Scientist: The target is a bacterial protein of the RidA family, and the binder is a nanobody.

Target sequence: MKSIVEIAAAPAAIGPYSRAVRYGDLLFVSGTIGMDPKTGELVGAGIEAQAVQTLENLKVIVEAAGMGFQNVLKSTVFLRDMNDFAKFNEIYARYFPSEPPARETVQVARLPRDAAIEISVICGA

Starting nanobody: QLQLVESGGGLVQAGGSMRLSCAASRNVLTFYMGWHRQAPGKQRELVAKIIGSIPDYADSVKGRFTISRDNTKNTVYLQMNSLKVEDTAVYYCAASESDSDYDYWGQGTQVTVSS

Backbone model:
């Protein structure tokens, strides 16, 4: 049976979805953007600040489920501007220094709150 | 404006431990935060840096120093263990919005390691 993961330290959901859903050994984490969990606002206009906050928000969510980034199996990355790809990769690599997950990255027309980046992950224990 | 204030420096015997603190005037989670040091007659060198929760260290301090942060206090720490005389330097806290030039610097705190 699926269960909802409770996360006090991450930004609240802004629509009709769960932040993360657990099913057996799998964890499905909703698309996450760089909102400051205290203010509910995006942390700046640039890809560097937003990528860091997005990955930190994801980390909080994954850890709340008793897992770590070593458990991430797949990451899906949405970029507002593909020209940010190299800078995003530099930051992303620091969070996945070894055995990185499968990944897809695409440019999109627009993201929630006009974010520069959105990431979802699937984890497995 | 971002202001950085270091504290925790002083005199310590070799083999000892010391913890430096860097209090920031606002949230710095998304900044590249770094500790640099400058020994007498030498160039300033990066000792440790942290972005988000991810640390990185100079080879000379790996395994001995730990950089960490407390975001509720807007504070970055440098825990220094197994101190050596060559660790004697002025230690500076620095911040940047990119992983390149550090734009904001504290005034520095002296660390002196005696034999």
């Amino acid at each position: 049976m699926k269960s909802i993961v409770e996360i006090a330290a991450a930004p609240a959901a802004i629509g009709p979805y769960s932040r993360a859903v657990r099913y057996g050994d799998l964890l499905f984490v909703s698309g996450t953007i760089g909102m400051d969990p205290k203010t509910g606002e995006l942390v700046g206009a640039g890809i560097e600040a937003q990528a860091v906050q997005t990955l930190e928000n994801l980390k909080v969510i994954v850890e709340a489920a008793g897992m770590g980034f070593q458990n991430v199996l797949k990451s899906t990355v949405f970029l507002r501007d593909m020209n940010d790809f190299a800078k995003f990769n530099e930051i992303y690599a620091r969070y996945f220094p070894s055995e990185p997950p499968a990944r897809e990255t695409v440019q999109v027309a627009r993201l929630p709150r006009d974010a520069a980046i959105e990431i979802s992950v699937i984890c497995g224990a | 404006q971002l202001q950085l204030v270091e504290s925790g420096g002083g005199l310590v015997q070799a083999g000892g431990s010391m913890r430096l603190s860097c209090a920031a005037s606002r949230n710095v989670l998304t900044f590249y935060m770094g500790w640099h040091r400058q020994a007498p007659g030498k160039q300033r060198e990066l000792v440790a840096k942290i972005i988000g929760s991810i640390p990185d260290y100079a080879d000379s301090v790996k395994g001995r120093f730990t950089i960490s942060r407390d975001n509720t206090k807007n504070t970055v720490y440098l825990q220094m263990n197994s101190l050596k005389v060559e660790d004697t330097a002025v230690y500076y806290c620095a911040a940047s919005e990119s992983d390149s030039d550090y734009d904001y610097w504290g005034q520095g705190t002296q660390v002196t390691v005696s034999s």

What is the site like?

Colleague: It is mostly helical. Target residues A49, V52, I91 and Y95 offer nonpolar surface among the polar or charged E48, Q53, E56, K59 and R94, while loops add D36, K38 and V43. Numbering is sequential along each chain, not by an antibody scheme. All structures and binding outcomes here are computed, not measured.

Scientist: Does S53R/D56R, in CDR2, make the starting nanobody a better binder?

Colleague: No, it is predicted to be a worse one. The loop gains two long, positive side chains and loses an acid. Neither design can be placed reliably on the target, so contacts offer no explanation.

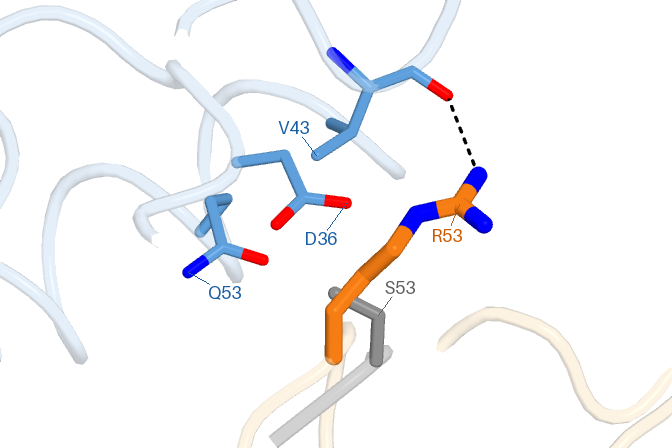
S53R near target D36, V43 and Q53, with the old binder overlaid on the new pose, the old side chain gray, the new one orange and target residues blue. Each close-up shows one of several predicted models, with close polar atoms joined by dashes; the discussion ignores those that don't recur across predictions.

Scientist: Does the D56A/E97Y variant bind more tightly than the running best, which is still the starting design?

Colleague: No, less tightly, by prediction. Acids in CDR2 and CDR3 give way to a small alanine and an aromatic tyrosine, and the binder's position remains uncertain.

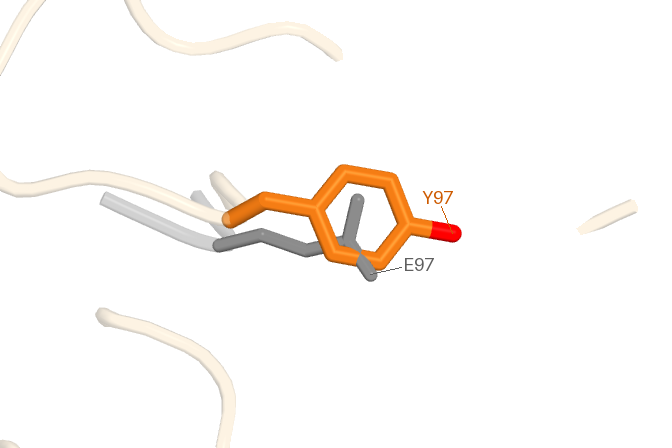
E97Y, with no target residue near enough to draw.

Scientist: Is binding worse or better with D99Y alone?

Colleague: Predicted binding is worse. A ring replaces a short acid in CDR3, adding surface that could be buried, but no dependable binding arrangement emerges in this background.

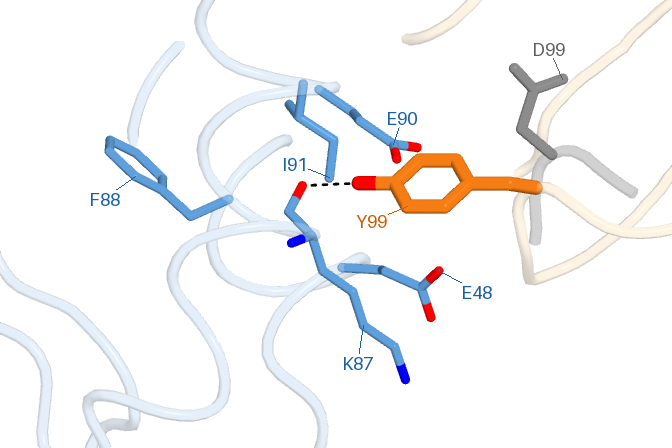
D99Y with target E48, K87, F88, E90 and I91.

Scientist: Explain whether the E97N/S98Y variant gains or loses affinity compared with the running best.

Colleague: It loses predicted affinity. CDR3 sheds a negative charge and acquires a ring next door, but the modelled complex is too uncertain to show why that hurts.

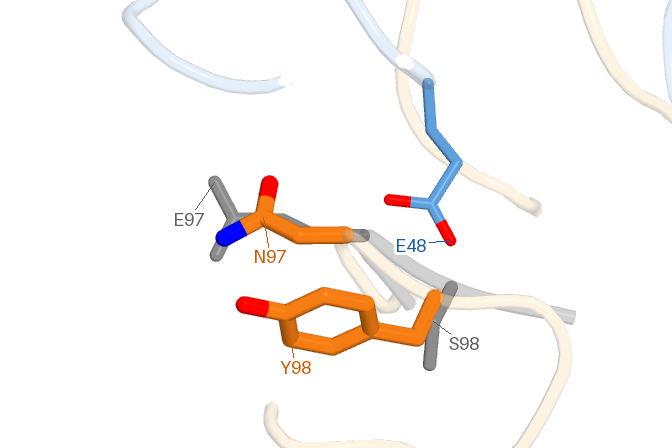
E97N/S98Y with target E48.

Scientist: Does T30L/S98H make a better binder?

Colleague: No, the model expects a worse one. Leucine makes CDR1 more hydrophobic, and histidine adds bulk to CDR3. Neither has a target partner that can be named with confidence.

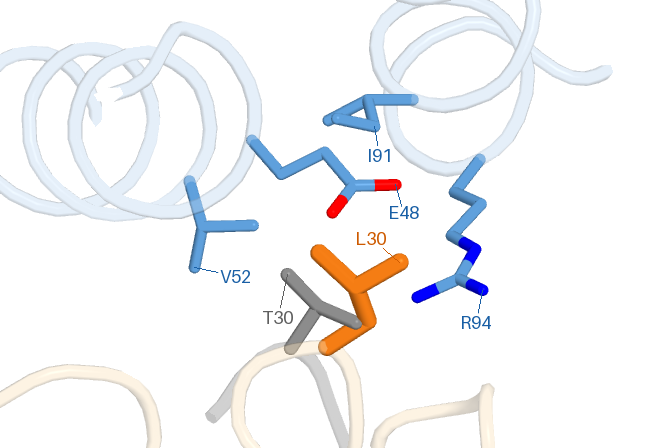
T30L with target E48, V52, I91 and R94, the old binder overlaid on the new pose.

Scientist: Does the I51V/G52K variant bind more tightly than the running best?

Colleague: No, it is computed to bind less tightly. One CDR2 side chain shrinks while the flexible glycine beside it becomes a long, charged lysine. Where the loop meets the target is unresolved.

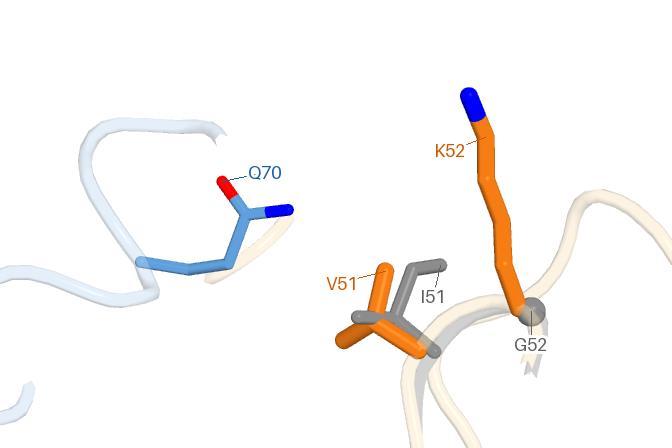
I51V/G52K with target Q70, the old binder overlaid on the new pose.

Scientist: Is binding worse or better with G52Y?

Colleague: Worse, in the prediction. Tyrosine may restrict a backbone that needs glycine's freedom, though without a trustworthy complex that is only an inference.

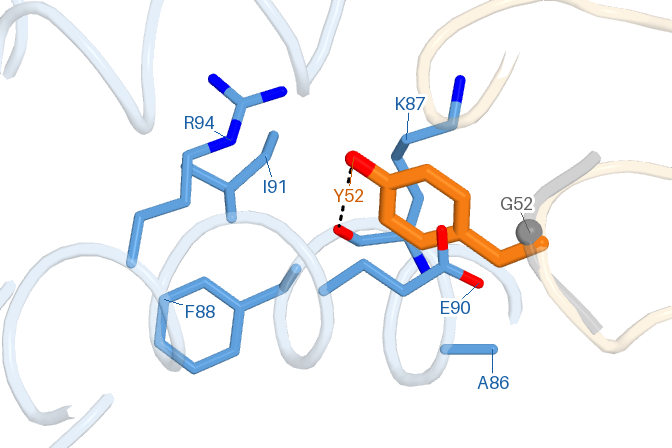
G52Y near target K87, E90, I91 and R94, the old binder overlaid on the new pose.

Scientist: Does the I54L variant gain or lose affinity?

Colleague: It loses modelled affinity. This CDR2 substitution keeps size and hydrophobicity and only moves the side chain's branch. The binder's placement stays in doubt, so the cause is unclear.

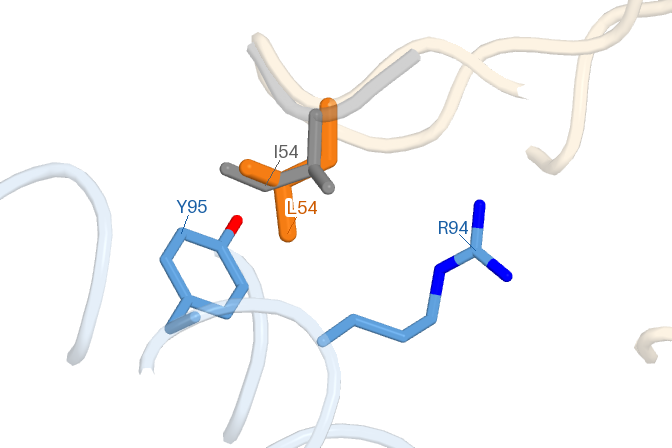
I54L with target R94 and Y95.

Scientist: Does I51L make the nanobody a better binder?

Colleague: Yes, it is predicted to. The binder now takes a defined position, with L51 of CDR2 resting against target V52. Leucine branches farther from the backbone than isoleucine or valine, which may let it fit this nonpolar spot on the helix. The I51L variant becomes the running best.

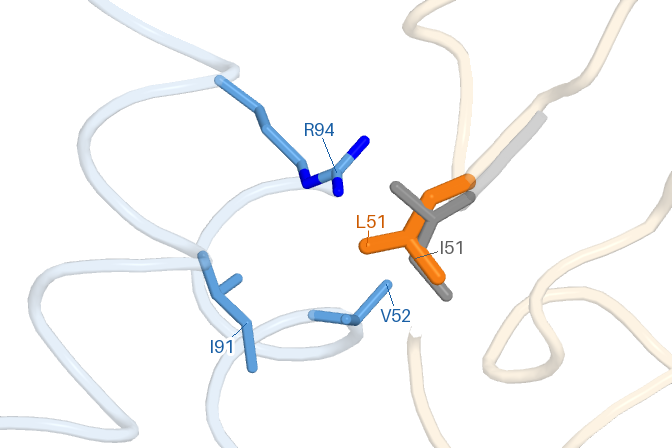
I51L with target V52, I91 and R94.

Scientist: Built on that, does the L29M/G52F variant bind more tightly?

Colleague: No, far less tightly, the model suggests. In the running best, L29 of CDR1 lies against target E56, and binder G52 just grazes target V52, E56 and Y95. The variant has no well-defined position. A ring may not fit where glycine sits, consistent with the earlier lysine and tyrosine variants, but methionine could share the blame.

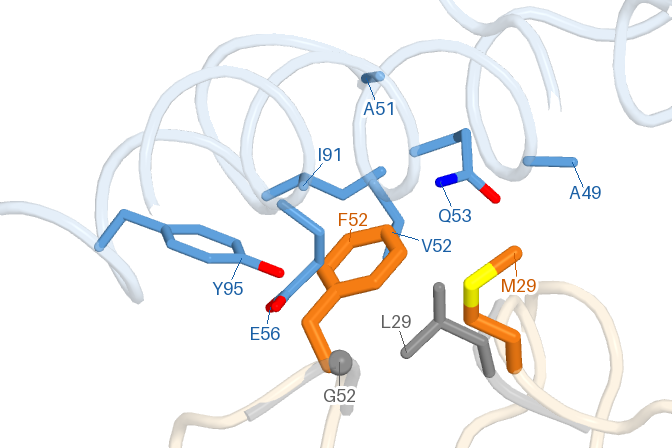
L29M/G52F near target V52, Q53, E56 and Y95, the variant overlaid on the earlier design's pose.

Scientist: Is binding worse or better with L29R/D99Y?

Colleague: Better, as modelled. Binder position 29 leaves target E56, its arginine lying against target D36 and forming a salt bridge. Binder D99 only brushes target R94, whereas Y99 settles against target E48, V52 and I91, plausibly covering nonpolar surface that an acid suits poorly. Binder T30 also gains contact with target V43, and binder Y32 hydrogen-bonds to target R94.

Both substitutions carry forward. D99Y alone lowers the starting design's predicted affinity, so any benefit from it seems to depend on the surrounding sequence.

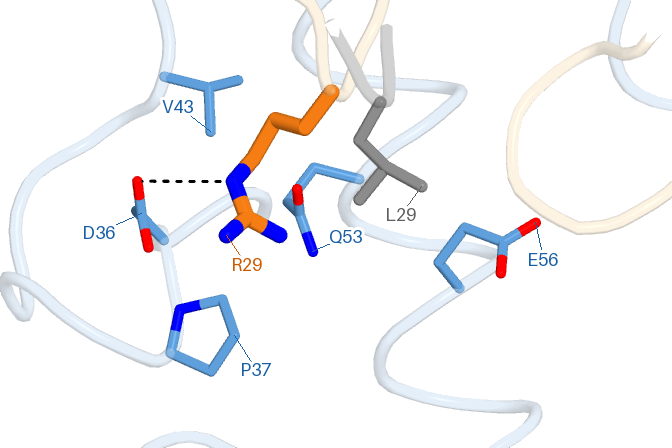
L29R with target D36, P37, V43, Q53 and E56.

Scientist: Explain whether the P55Q/S98E variant gains or loses affinity.

Colleague: It loses a great deal of predicted affinity. Binder P55 in CDR2 and S98 in CDR3 only skim target R94 and E48, respectively, yet the variant cannot be reliably placed. Proline may hold CDR2 in shape, or the new glutamate may repel target E48.

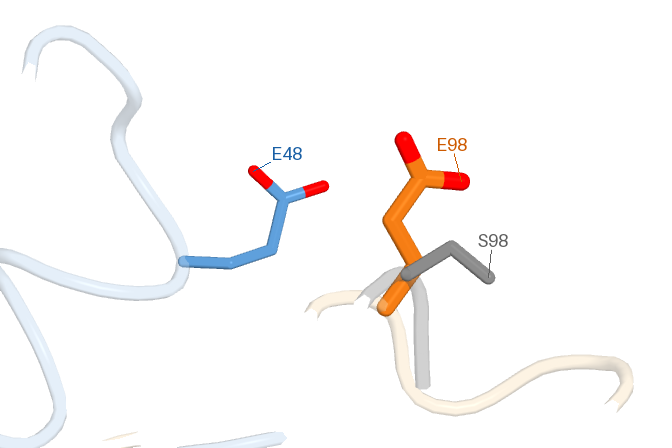
S98E with target E48.

Scientist: Does R29S/T30S, in CDR1, make a better binder?

Colleague: No, a far worse one by prediction. Beforehand, binder R29 pairs with target D36, and binder T30 nestles against target V43 and A49. With the serines, no clear interface remains. Serine lacks both arginine's charge and threonine's methyl group, and this variant cannot separate the two losses.

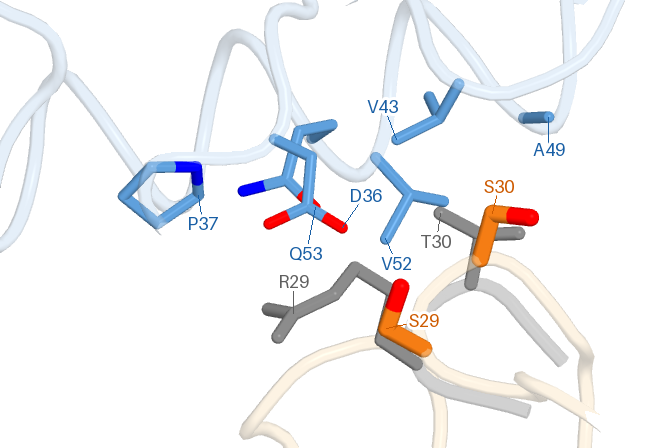
R29S/T30S near target D36, V43, A49 and V52.

Scientist: Does the T30F variant bind more tightly than the running best?

Colleague: No, it is expected to bind far less tightly. Threonine's fit against target V43 and A49 gives way to an uncertain complex. Those partners are nonpolar, but the space beside them is probably too small for phenylalanine.

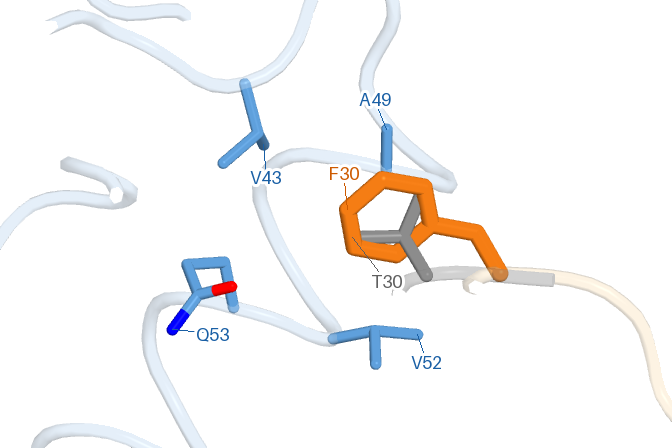
T30F with target V43, A49, V52 and Q53.

Scientist: Is binding worse or better with R29L/M33I, also in CDR1?

Colleague: Computed binding is better. Restoring leucine trades the salt bridge to target D36 for contact with target E56, presumably along its carbon stem. Binder position 33 has no lasting target contact as either residue, so any effect there is likely indirect. Binder Y32 now leans on target R94, while binder T30 slips off target V43. The salt bridge appears dispensable, though neither substitution can take sole credit. Both enter the running best.

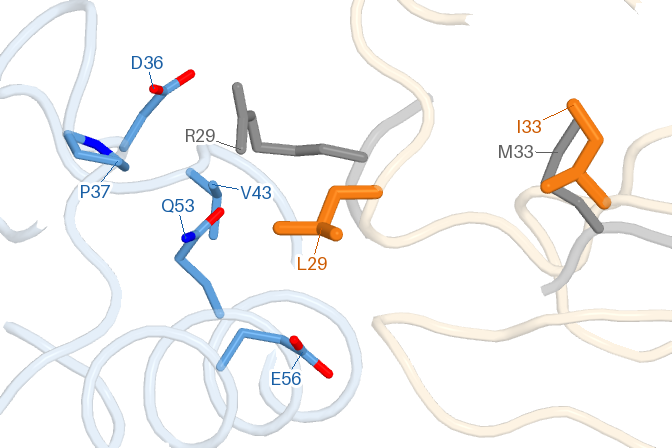
R29L/M33I with target D36, P37, V43, Q53 and E56.

Scientist: Does the I33M/Y99T variant gain or lose affinity against that design?

Colleague: It loses heavily in the prediction. Binder Y99 lies against target E48 and I91, but the smaller threonine meets target E90 instead. Binder position 33 still has no steady partner.

The interface seems to shift. Binder L29 leaves target E56, binder L51 picks up target I91, and binder Y32 loses both its packing and its hydrogen bond with target R94. Binder K49 also comes near that arginine, putting positive charges together.

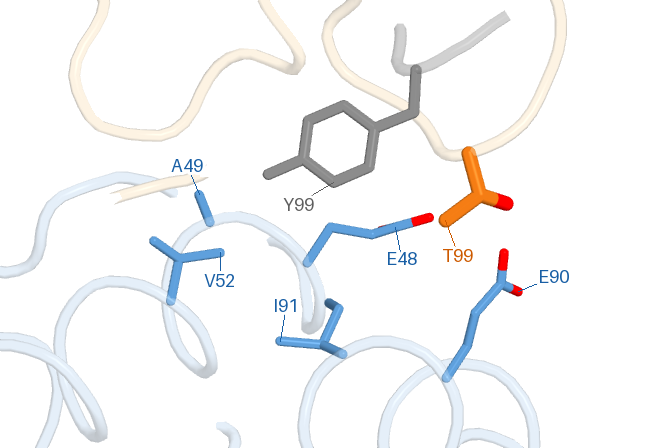
Y99T with target E48, A49, V52, E90 and I91.

Scientist: Does Y99T/D101E make a better binder?

Colleague: No, a worse one, according to the model. Binder T99 again exchanges target E48 and I91 for E90, now with a hydrogen bond, and neither acid at CDR3 position 101 steadily engages the target. Binder K49 again nears target R94, which loses its hydrogen bond from binder Y32. Both variants containing Y99T fall short, suggesting that the ring matters, although neither isolates it.

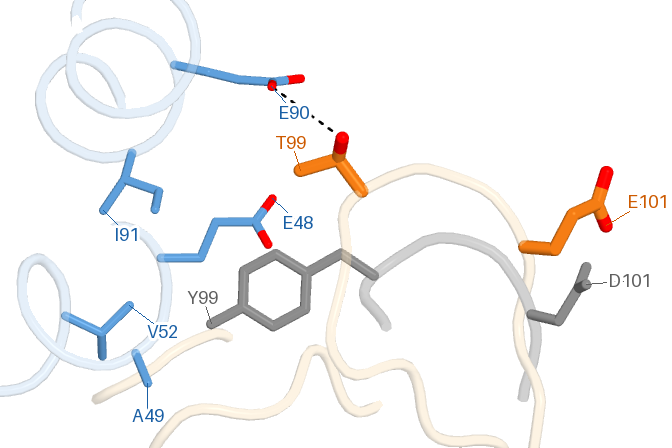
Y99T/D101E with target E48, A49, V52, E90 and I91.

Scientist: Does the N27H/S53Y variant bind more tightly than the running best?

Colleague: No, predicted binding is far weaker. In the running best, N27 of CDR1 hydrogen-bonds to target D36. S53 of CDR2 hydrogen-bonds to target E56 and K59, with a backbone bond to E56 as well. The variant has no convincing placement. Tyrosine's hydroxyl probably reaches too far to replace serine's, though losing the asparagine may contribute.

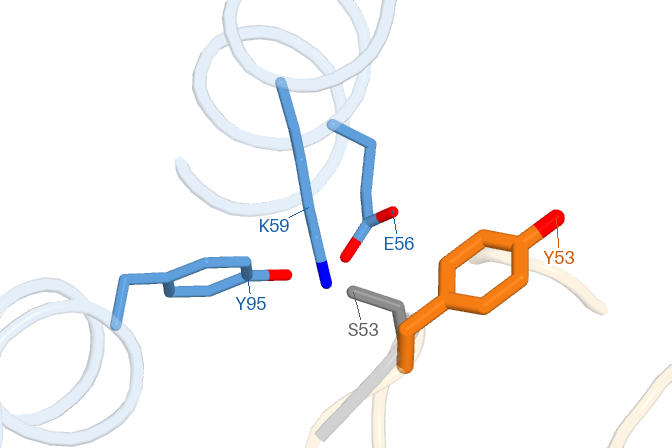
S53Y with target E56, K59 and Y95, the variant overlaid on the earlier design's pose.

Scientist: Is binding worse or better with F31L/Y102W?

Colleague: Far better, as predicted, and both substitutions are kept. Neither position 31 in CDR1 nor 102 in CDR3 holds a steady target contact, before or after. Binder T30 gains contact with target Q53, while binder Y32 loses its hydrogen bond to target R94. Those changes hardly explain so large a gain. The smaller leucine and larger tryptophan may alter how the loops sit, but that is conjecture.

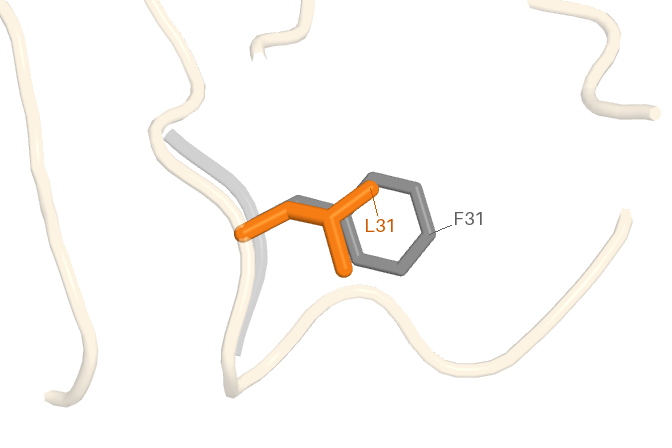
F31L, with no target residue near enough to draw.

Scientist: Which design is best overall?

Colleague: The one carrying F31L/M33I/I51L/D99Y/Y102W, with position 29 back at its original leucine. It is predicted to bind far better than the starting nanobody, and its interface is modelled with confidence.

Final sequence: QLQLVESGGGLVQAGGSMRLSCAASRNVLTLYIGWHRQAPGKQRELVAKILGSIPDYADSVKGRFTISRDNTKNTVYLQMNSLKVEDTAVYYCAASESYSDWDYWGQGTQVTVSS

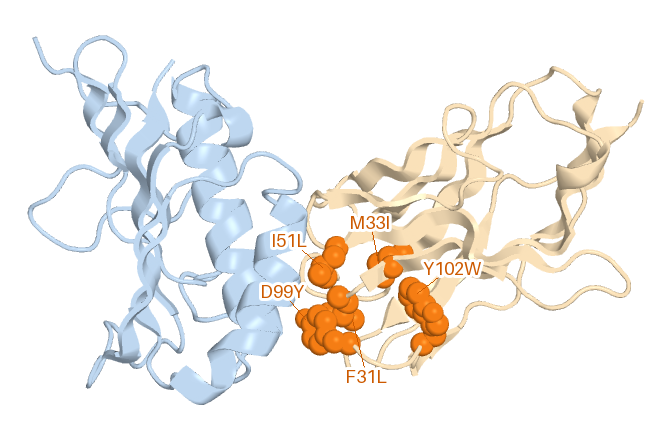
The whole final complex, with the target pale blue, the binder pale orange and side chains that differ from the start as orange spheres.

Scientist: So what does this target want from a binder?

Colleague: The predictions favor closely fitting side chains around target V52. Binder L51 lies against target V52 and R94, and the compact binder T30 fits among target V43, A49, V52 and Q53. They also favor tyrosine at binder position 99, against target E48, and leucine at 29, against target E56.

Polar contacts come from CDR2. The small hydroxyl of binder S53 suits target E56 and K59, and binder D56 forms a salt bridge with target R94. That arginine also receives packing from binder Y32 and a backbone hydrogen bond from binder I54, which rests on it and on target Y95. Binder K49 stays near it, a possible repulsion that the design tolerates. Away from direct contact, the favored combination is the hydrophobic L31, I33 and W102.

The predictions argue against bulk at binder positions 30 and 52, and against even the conservative I54L in the starting design. Less certainly, because those substitutions come paired with others, they disfavor enlarging S53, shrinking T30 or Y99, replacing P55 or D56, and placing an acid near target E48.